The target is a PBS lyase HEAT-like repeat protein from unclassified Methanoregulaceae.

Target sequence: MMTGHLLGVAEKTSPDIVQSITELGKKGQPAVDFLLLALNDGDKRVRIAAAHALGKIGDSRSVEPLISMLQDRDRDIRFISASALGMIGDPRAIEPLARACIDENCFVRITAKEALTRLSSPVENNSLRFF

Starting binder sequence: DDEEKKRRIRDALWNLLEKVAKESEDPALMEAMRPALKRLFRESDNISLEEFRRDFLEVLQWLAEQFGREDDPEFRSLKRLIEED

Predicted complex (target, then binder):
């Protein structure tokens, strides 16, 4: 078995773990329970991959955890959660996303505005209650 | 003029983004970023050149940080383009 001879062995996260989260997300609904747990991983890259995958799956179980992440101290976490909530389209995110529109970070603000636009789309709102 | 300068900066930033995306080990972040950047580009027609410079420098700095490219010549060249009068 080949072992790493560099300081890379000390690194907790590897590309394989992040790629595994991404591949798991492609399985859709069956992955949701694991991805929800991955939102709390110590590694930021894992949390980002999980949030993104949950957004693509669109399962409503992820909405409240992602709303909580809009208040994370890390701007990249706030950014990815706003993006994921926009993909899911659940009206529960409207007020939290509106608050994110005045975030100190430019990416978070723009992403929150884009997410709100997607939530307000006439085509997507034909079957949804908006308020 | 200001609008031509904005267009050159947007084109350069988009080209740089696409290069970085091909090399990225974190495709989720890049995929999430594209819609946000498209919105930024659309809204950039309606803001002053000073606001444009501020926002686009923040974007460029974020990209440099995410991909360890603060010293990359392409990043420095685009930074200079954004800052120039």
């Amino acid at each position: 078995m080949m072992t790493g001879h560099l300081l890379g062995v000390a690194e907790k996260t590897s590309p394989d773990i992040v790629q595994s989260i991404t591949e798991l997300g492609k399985k859709g609904q069956p992955a949701v329970d694991f991805l929800l747990l991955a939102l709390n991983d110590g590694d930021k890259r894992v949390r980002i991959a999980a949030a993104h995958a949950l957004g693509k799956i669109g399962d409503s179980r992820s909405v409240e955890p992602l709303i909580s992440m809009l208040q994370d101290r890390d701007r990249d976490i706030r950014f990815i959660s706003a993006s994921a909530l926009g993909m899911i389209g659940d009206p529960r995110a409207i007020e939290p996303l509106a608050r994110a529109c005045i975030d100190e970070n430019c990416f978070v603000r723009i992403t929150a505005k884009e997410a709100l636009t997607r939530l307000s789309s006439p085509v997507e709102n034909n079957s949804l209650r908006f308020f | 003029d200001d609008e031509e300068k904005k267009r050159r900066i947007r084109d350069a930033l988009w080209n740089l983004l696409e290069k970085v995306a091909k090399e990225s080990e974190d495709p989720a972040l890049m995929e999430a970023m594209r819609p946000a950047l498209k919105r930024l580009f659309r809204e950039s027609d309606n803001i002053s050149l000073e606001e444009f410079r501020r926002d686009f420098l923040e974007v460029l700095q974020w990209l440099a940080e995410q991909f360890g490219r603060e010293d990359d010549p392409e990043f420095r060249s685009l930074k200079r383009l954004i800052e120039e009068d």

All structures here are computed, and every binding outcome is judged from those models rather than measured.

## Variant 1

R42F + E58N is predicted to weaken binding. In helix 2 of the binder, Arg42 forms a salt bridge with target Glu114. In helix 3, Glu58 hydrogen-bonds to target Asn105 and the Cys106 backbone. Neither replacement keeps a steady contact, so the likely cost is polar interactions given up for nothing in return. The starting sequence remains the working design.

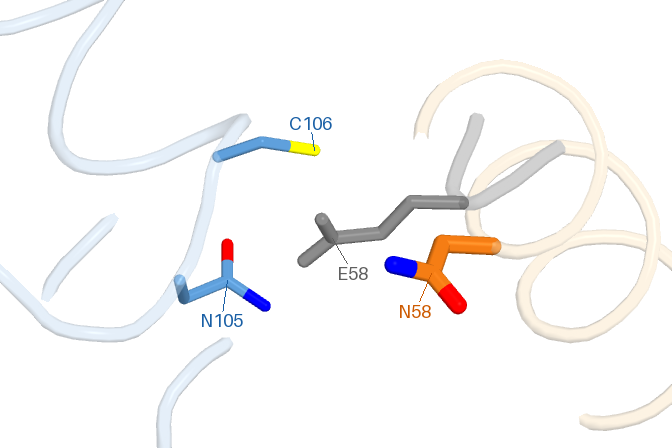
E58N beside target Asn105 and Cys106, with the old side chain in gray, the new one in orange and target residues in blue. Each close-up shows one of several predicted models, with close polar atoms joined by dashes; some don't hold up in repeat predictions, and the text doesn't count them.

## Variant 2

With E31Y + E43L + W62F, predicted affinity decreases sharply, and the changes are dropped. Binder Glu31 normally hydrogen-bonds to target His52 and pairs with Lys56, while binder Trp62 lies against target Arg75 and Phe107 and hydrogen-bonds to Asp76. Binder Glu43 only grazes the target. Tyrosine lacks the charge and phenylalanine the hydrogen-bond donor, but the variant cannot be placed reliably, so the cause stays uncertain.

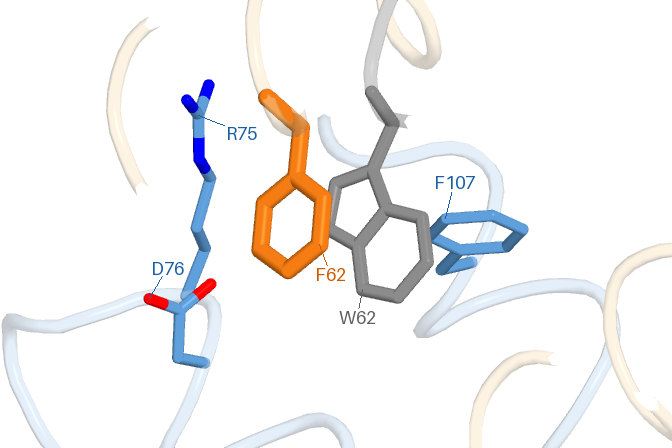
W62F with target Arg75, Asp76 and Phe107.

## Variant 3

E31V + R39K + E65A makes the modelled interaction much weaker. Binder Val31 hardly reaches target His52 and cannot pair with Lys56, and binder Ala65 gives up the salt bridge to target Arg75. Binder Lys39 still pairs with target Glu114 but lacks arginine's contacts with Lys113 and Thr117. Polar contacts disappear at all three sites, and their combined loss probably explains the result. None of the changes is kept.

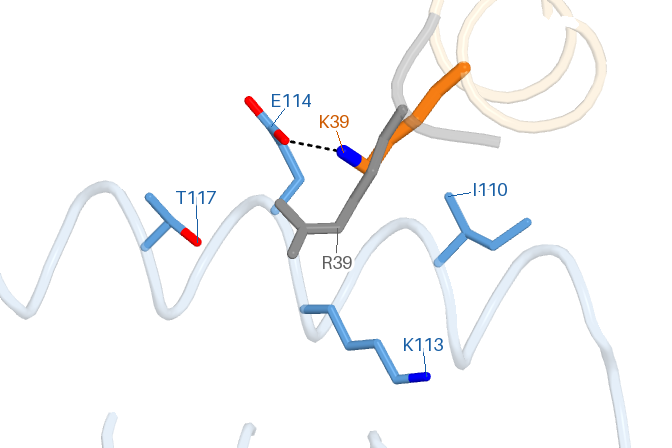
R39K with target Ile110, Lys113, Glu114 and Thr117.

## Variant 4

For L40Y, the predicted effect is negative. Tyrosine rests on target Ile110 just as leucine does in binder helix 2, but binder Arg39 loses its own contact with Ile110, and binder Arg42 its salt bridge to target Glu114. The larger ring seems to disturb its neighbours without adding a partner. Leucine stays.

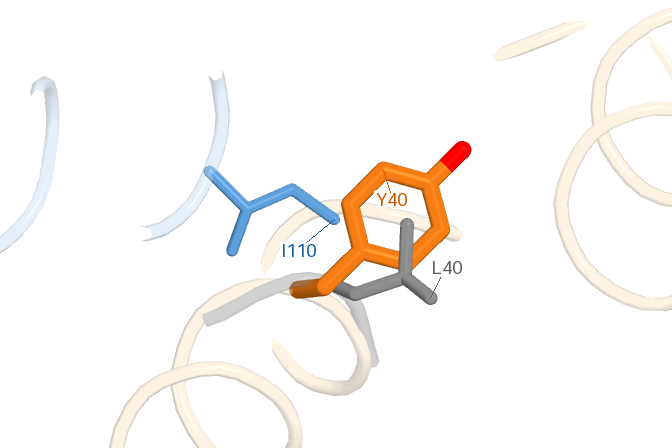
L40Y beside target Ile110.

## Variant 5

A32R + D55V is predicted to weaken binding greatly and is set aside. In the working design, Ala32 sits against target Phe79 and Asp55 against target Cys106. The variant has no dependable binding position. A long, charged arginine may not fit where a methyl group meets an aromatic ring, although its effect cannot be separated from that of D55V.

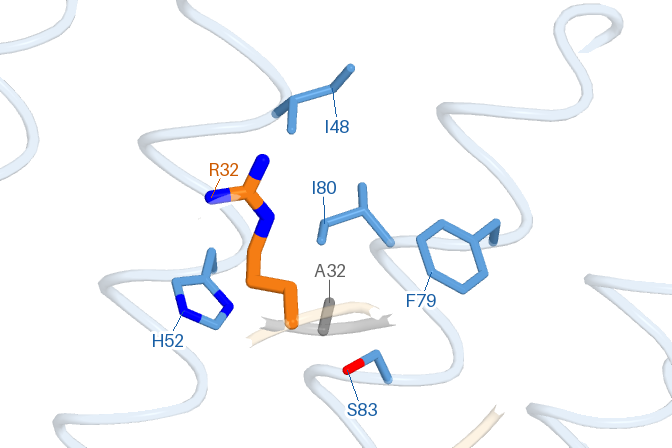
A32R laid onto the earlier design's pose, with target Ile48, His52, Phe79, Ile80 and Ser83.

## Variant 6

E58Q + V59A leaves predicted affinity essentially unchanged. Binder Gln58 keeps the hydrogen bond to the target's Cys106 backbone and trades the one to Asn105 for another to the Glu104 backbone. Binder Ala59 still touches target Phe107, as valine does. Helix 3 appears to tolerate this exchange of similar contacts, and the working design stays the same.

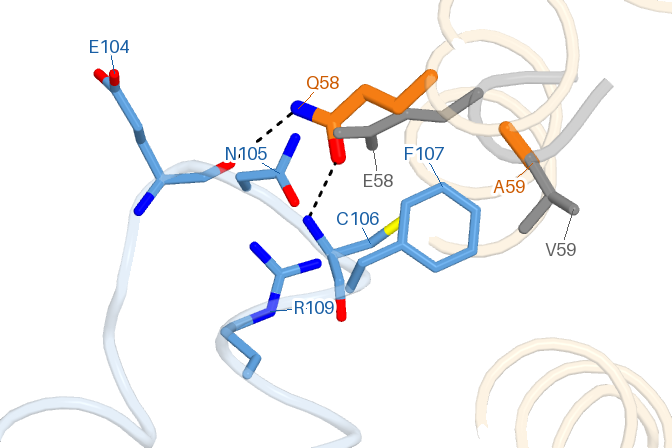
E58Q and V59A with target Glu104, Asn105, Cys106, Phe107 and Arg109.

## Variant 7

V59A + W62D is predicted to strengthen binding. Binder Asp62 gives up tryptophan's contacts with target Arg75 and Asp76, stays against Phe107, and now touches Cys106 and hydrogen-bonds to its backbone. Binder Glu58 loses its bond to that backbone, while binder Glu65 gains a backbone hydrogen bond with target Arg75.

Ala59 keeps its contact with target Phe107. Since V59A also appears in the neutral variant 6, the aspartate is the likelier contributor, though neither change is tested alone. Both enter the working design.

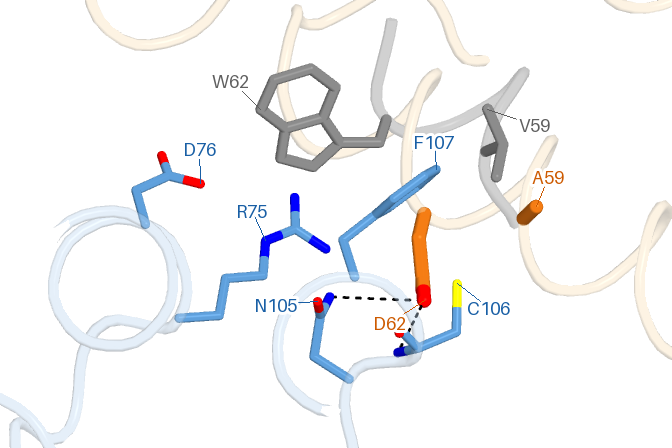
W62D and V59A with target Arg75, Asp76, Asn105, Cys106 and Phe107.

## Variant 8

The modelled interaction gets weaker with D62T + L63I. Binder Thr62 touches target Phe107 but no longer bonds to the Cys106 backbone, and the backbone hydrogen bond between binder Glu65 and target Arg75 also goes. Binder Ile63 sits more fully on Phe107 than leucine does, and binder Glu58 regains its bond to Cys106. These gains apparently fall short of what aspartate provides, and the pair is not kept.

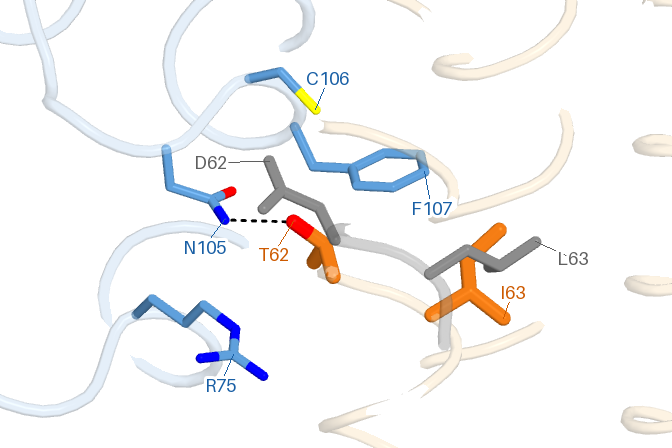
D62T and L63I with target Arg75, Asn105, Cys106 and Phe107.

## Variant 9

With E25I + R39F + E58V, predicted affinity increases. Binder residues 25, 39 and 58 lose their salt bridges to target Arg45, Glu114 and Arg109, respectively, but each keeps a nonpolar contact. Ile25, in a binder loop, lies against target Arg45. Binder Phe39 covers target Ile110, Lys113 and Glu114 and reaches Phe130, while binder Val58 meets target Cys106 and Phe131.

Nearby, binder Leu40 picks up both of those phenylalanines, and a salt bridge from binder Glu43 to target Lys113 appears as the one from Arg42 to Glu114 goes. Burying nonpolar surface plausibly outweighs the lost charge pairs, but no single change can take the credit. All three are carried forward.

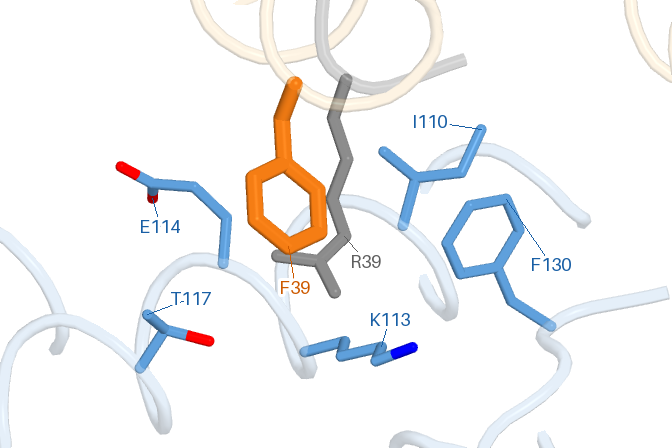
R39F with target Ile110, Lys113, Glu114, Thr117 and Phe130.

## Variant 10

R8E has a neutral predicted effect. The position lies in binder helix 1, where neither side chain makes a lasting contact with the target, which probably explains why reversing the charge matters so little. The working design keeps arginine.

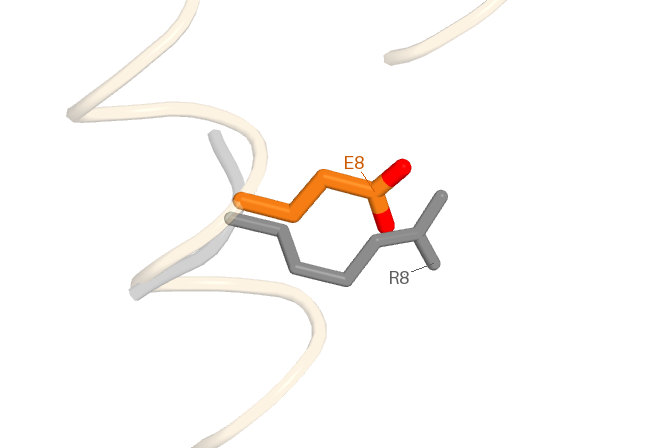
R8E, with no target residue near enough to be drawn.

## Variant 11

The predicted effect of I25L + A36V is negative. Binder Leu25 only brushes target Arg45, where isoleucine sits firmly. Binder Val36 keeps alanine's contact with target Phe79 and adds Ile110 and Thr111. Looser packing at 25 or crowding at 36 could be responsible, but the contacts do not settle which. Neither change is adopted.

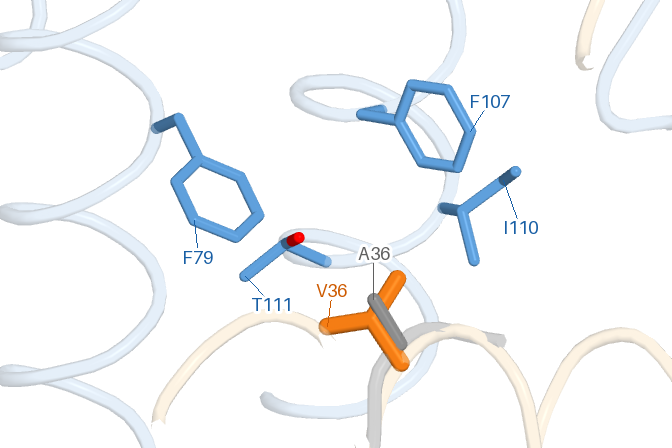
A36V with target Phe79, Phe107, Ile110 and Thr111.

## Variant 12

A36L + E43Y + D62T lowers predicted affinity steeply and is discarded. No trustworthy complex emerges, so only the old contacts offer clues. The changes add bulk where binder Ala36 meets target Phe79, remove the charge that pairs binder Glu43 with target Lys113, and replace the aspartate that bonds to the target's Cys106 backbone. Any of these could contribute.

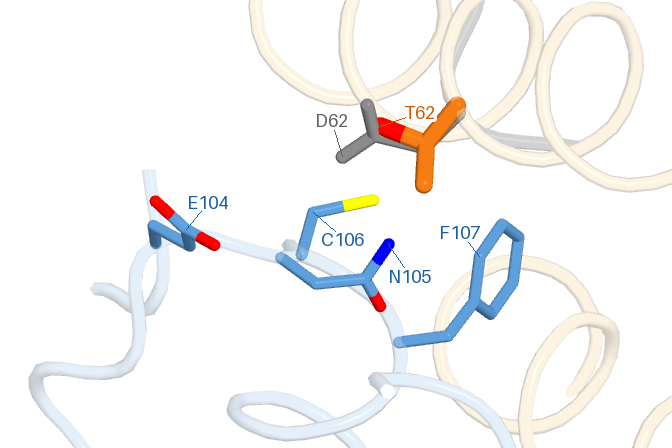
D62T laid onto the earlier design's pose, with target Glu104, Asn105, Cys106 and Phe107.

## Variant 13

Q66M makes the modelled interaction stronger. In binder helix 3, glutamine hydrogen-bonds to target Asp76, whereas methionine settles against Arg75, Phe79 and Phe107. A flexible, nonpolar side chain suits these aromatic rings, and the packing is presumably worth more than the hydrogen bond. The gain comes even though binder Leu40 loses touch with target Phe130 and Phe131, suggesting those contacts are dispensable. Met66 joins the working design.

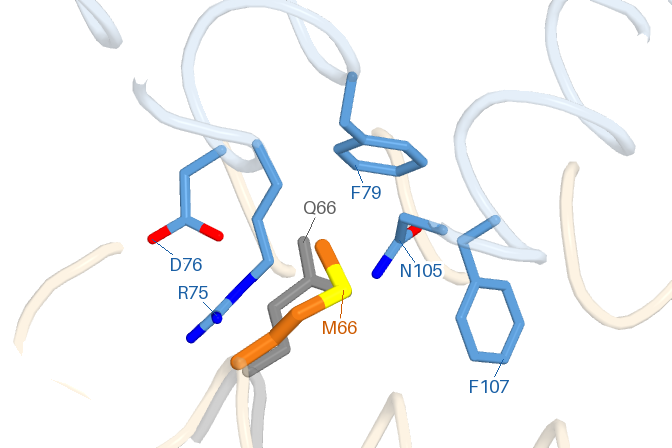
Q66M with target Arg75, Asp76, Phe79, Asn105 and Phe107.

## Variant 14

Predicted affinity holds about level with E43A. Binder Glu43 forms a salt bridge to target Lys113, and alanine makes no steady contact in its place. The bridge therefore seems to add little, as is common for charge pairs exposed to water. The working design retains glutamate.

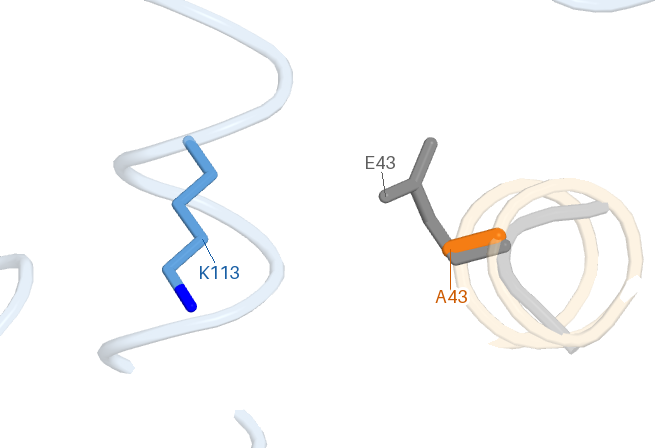
E43A beside target Lys113.

## Variant 15

For F39H + D62L + M66Y, the predicted effect is strongly negative, and the model cannot settle on a bound arrangement. Histidine is more polar than the binder phenylalanine covering target Ile110. Leucine cannot make aspartate's hydrogen bond to target Cys106, and tyrosine is bulkier and stiffer than the methionine beside target Phe79 and Phe107. Each is a plausible cause, and none is carried forward.

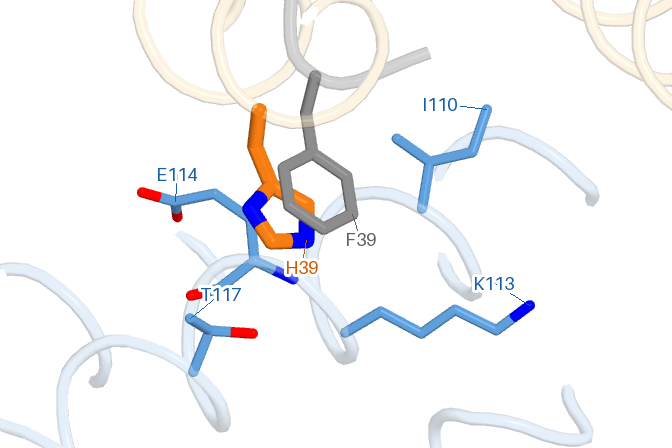
F39H with target Ile110, Lys113, Glu114 and Thr117.

## Variant 16

D62M is predicted to weaken binding substantially. Binder Met62 touches target Asn105 and Phe107 but loses Cys106, including the backbone hydrogen bond. In binder helix 2, Leu29 also parts from target Asp76 and Ala36 from target Phe79. This single change supports the idea that a short hydrogen-bond acceptor at 62 helps seat the binder. Aspartate stays.

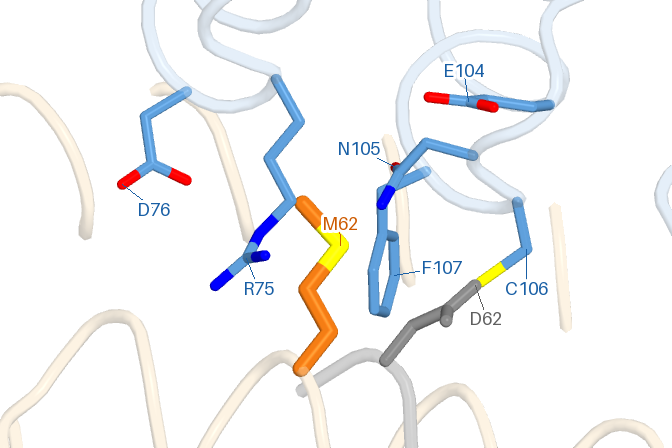
D62M with target Arg75, Asp76, Glu104, Asn105, Cys106 and Phe107.

## Variant 17

With P27D + A32L, the modelled interaction gets far weaker. Binder Pro27 only skims target Val18, and aspartate finds no steady partner. Binder Leu32 reaches target Ile80 as well as Phe79, but the binder shifts, pulling its Ala28 off target Ile48 and its Val58 off target Cys106. Crowding at 32 would fit both this result and variant 5, though neither isolates it. Both changes are left out.

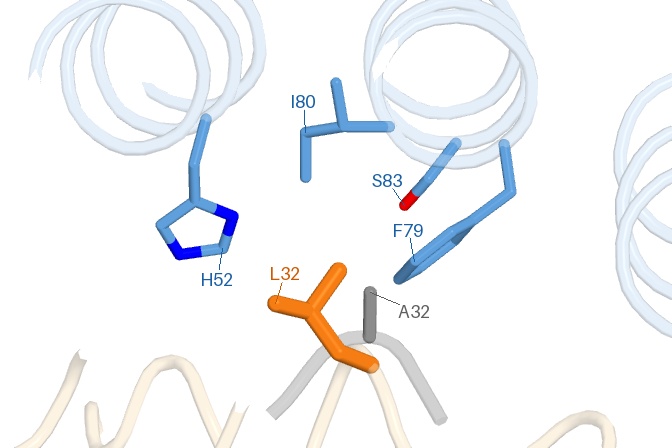
A32L with target His52, Phe79, Ile80 and Ser83.

## What the predictions favor

The best design is variant 13, which carries E25I + R39F + E58V + V59A + W62D + Q66M. It has a confidently modelled interface and a much higher predicted affinity than the starting binder.

Final binder sequence: DDEEKKRRIRDALWNLLEKVAKESIDPALMEAMRPALKFLFRESDNISLEEFRRDFLVALQDLAEMFGREDDPEFRSLKRLIEED

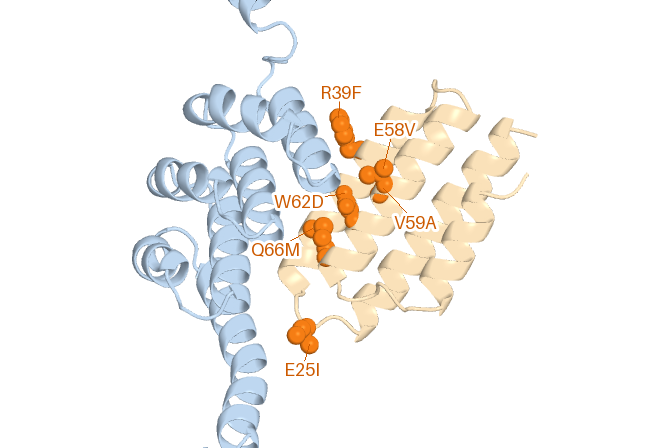
The final complex, with the target in pale blue, the binder in pale orange and side chains that differ from the start as orange spheres.

The predictions favor nonpolar packing from binder helices 2 and 3 around target Phe79 and Phe107. Binder Leu29, Ala32, Met33 and Ala36 meet the first ring; Met33, Leu37, Ala59 and Leu63 meet the second; and flexible Met66 spans both. Binder Phe39 and Leu40 cover target Ile110, with Ile25 against target Arg45 and Val58 against target Cys106.

Among polar contacts, the best supported is the hydrogen bond from binder Asp62 to the target's Cys106 backbone. Binder Glu31, paired with target His52 and Lys56, also looks worth keeping, although it is only ever replaced alongside other changes. Binder positions 8 and 43 appear tolerant.

The models argue against tyrosine at binder position 40, against replacing Asp62 with a nonpolar side chain or threonine, and against removing polar contacts without adding packing. Less certainly, they favor keeping alanine at 32 and 36, since every variant with a larger residue at either position has lower predicted affinity.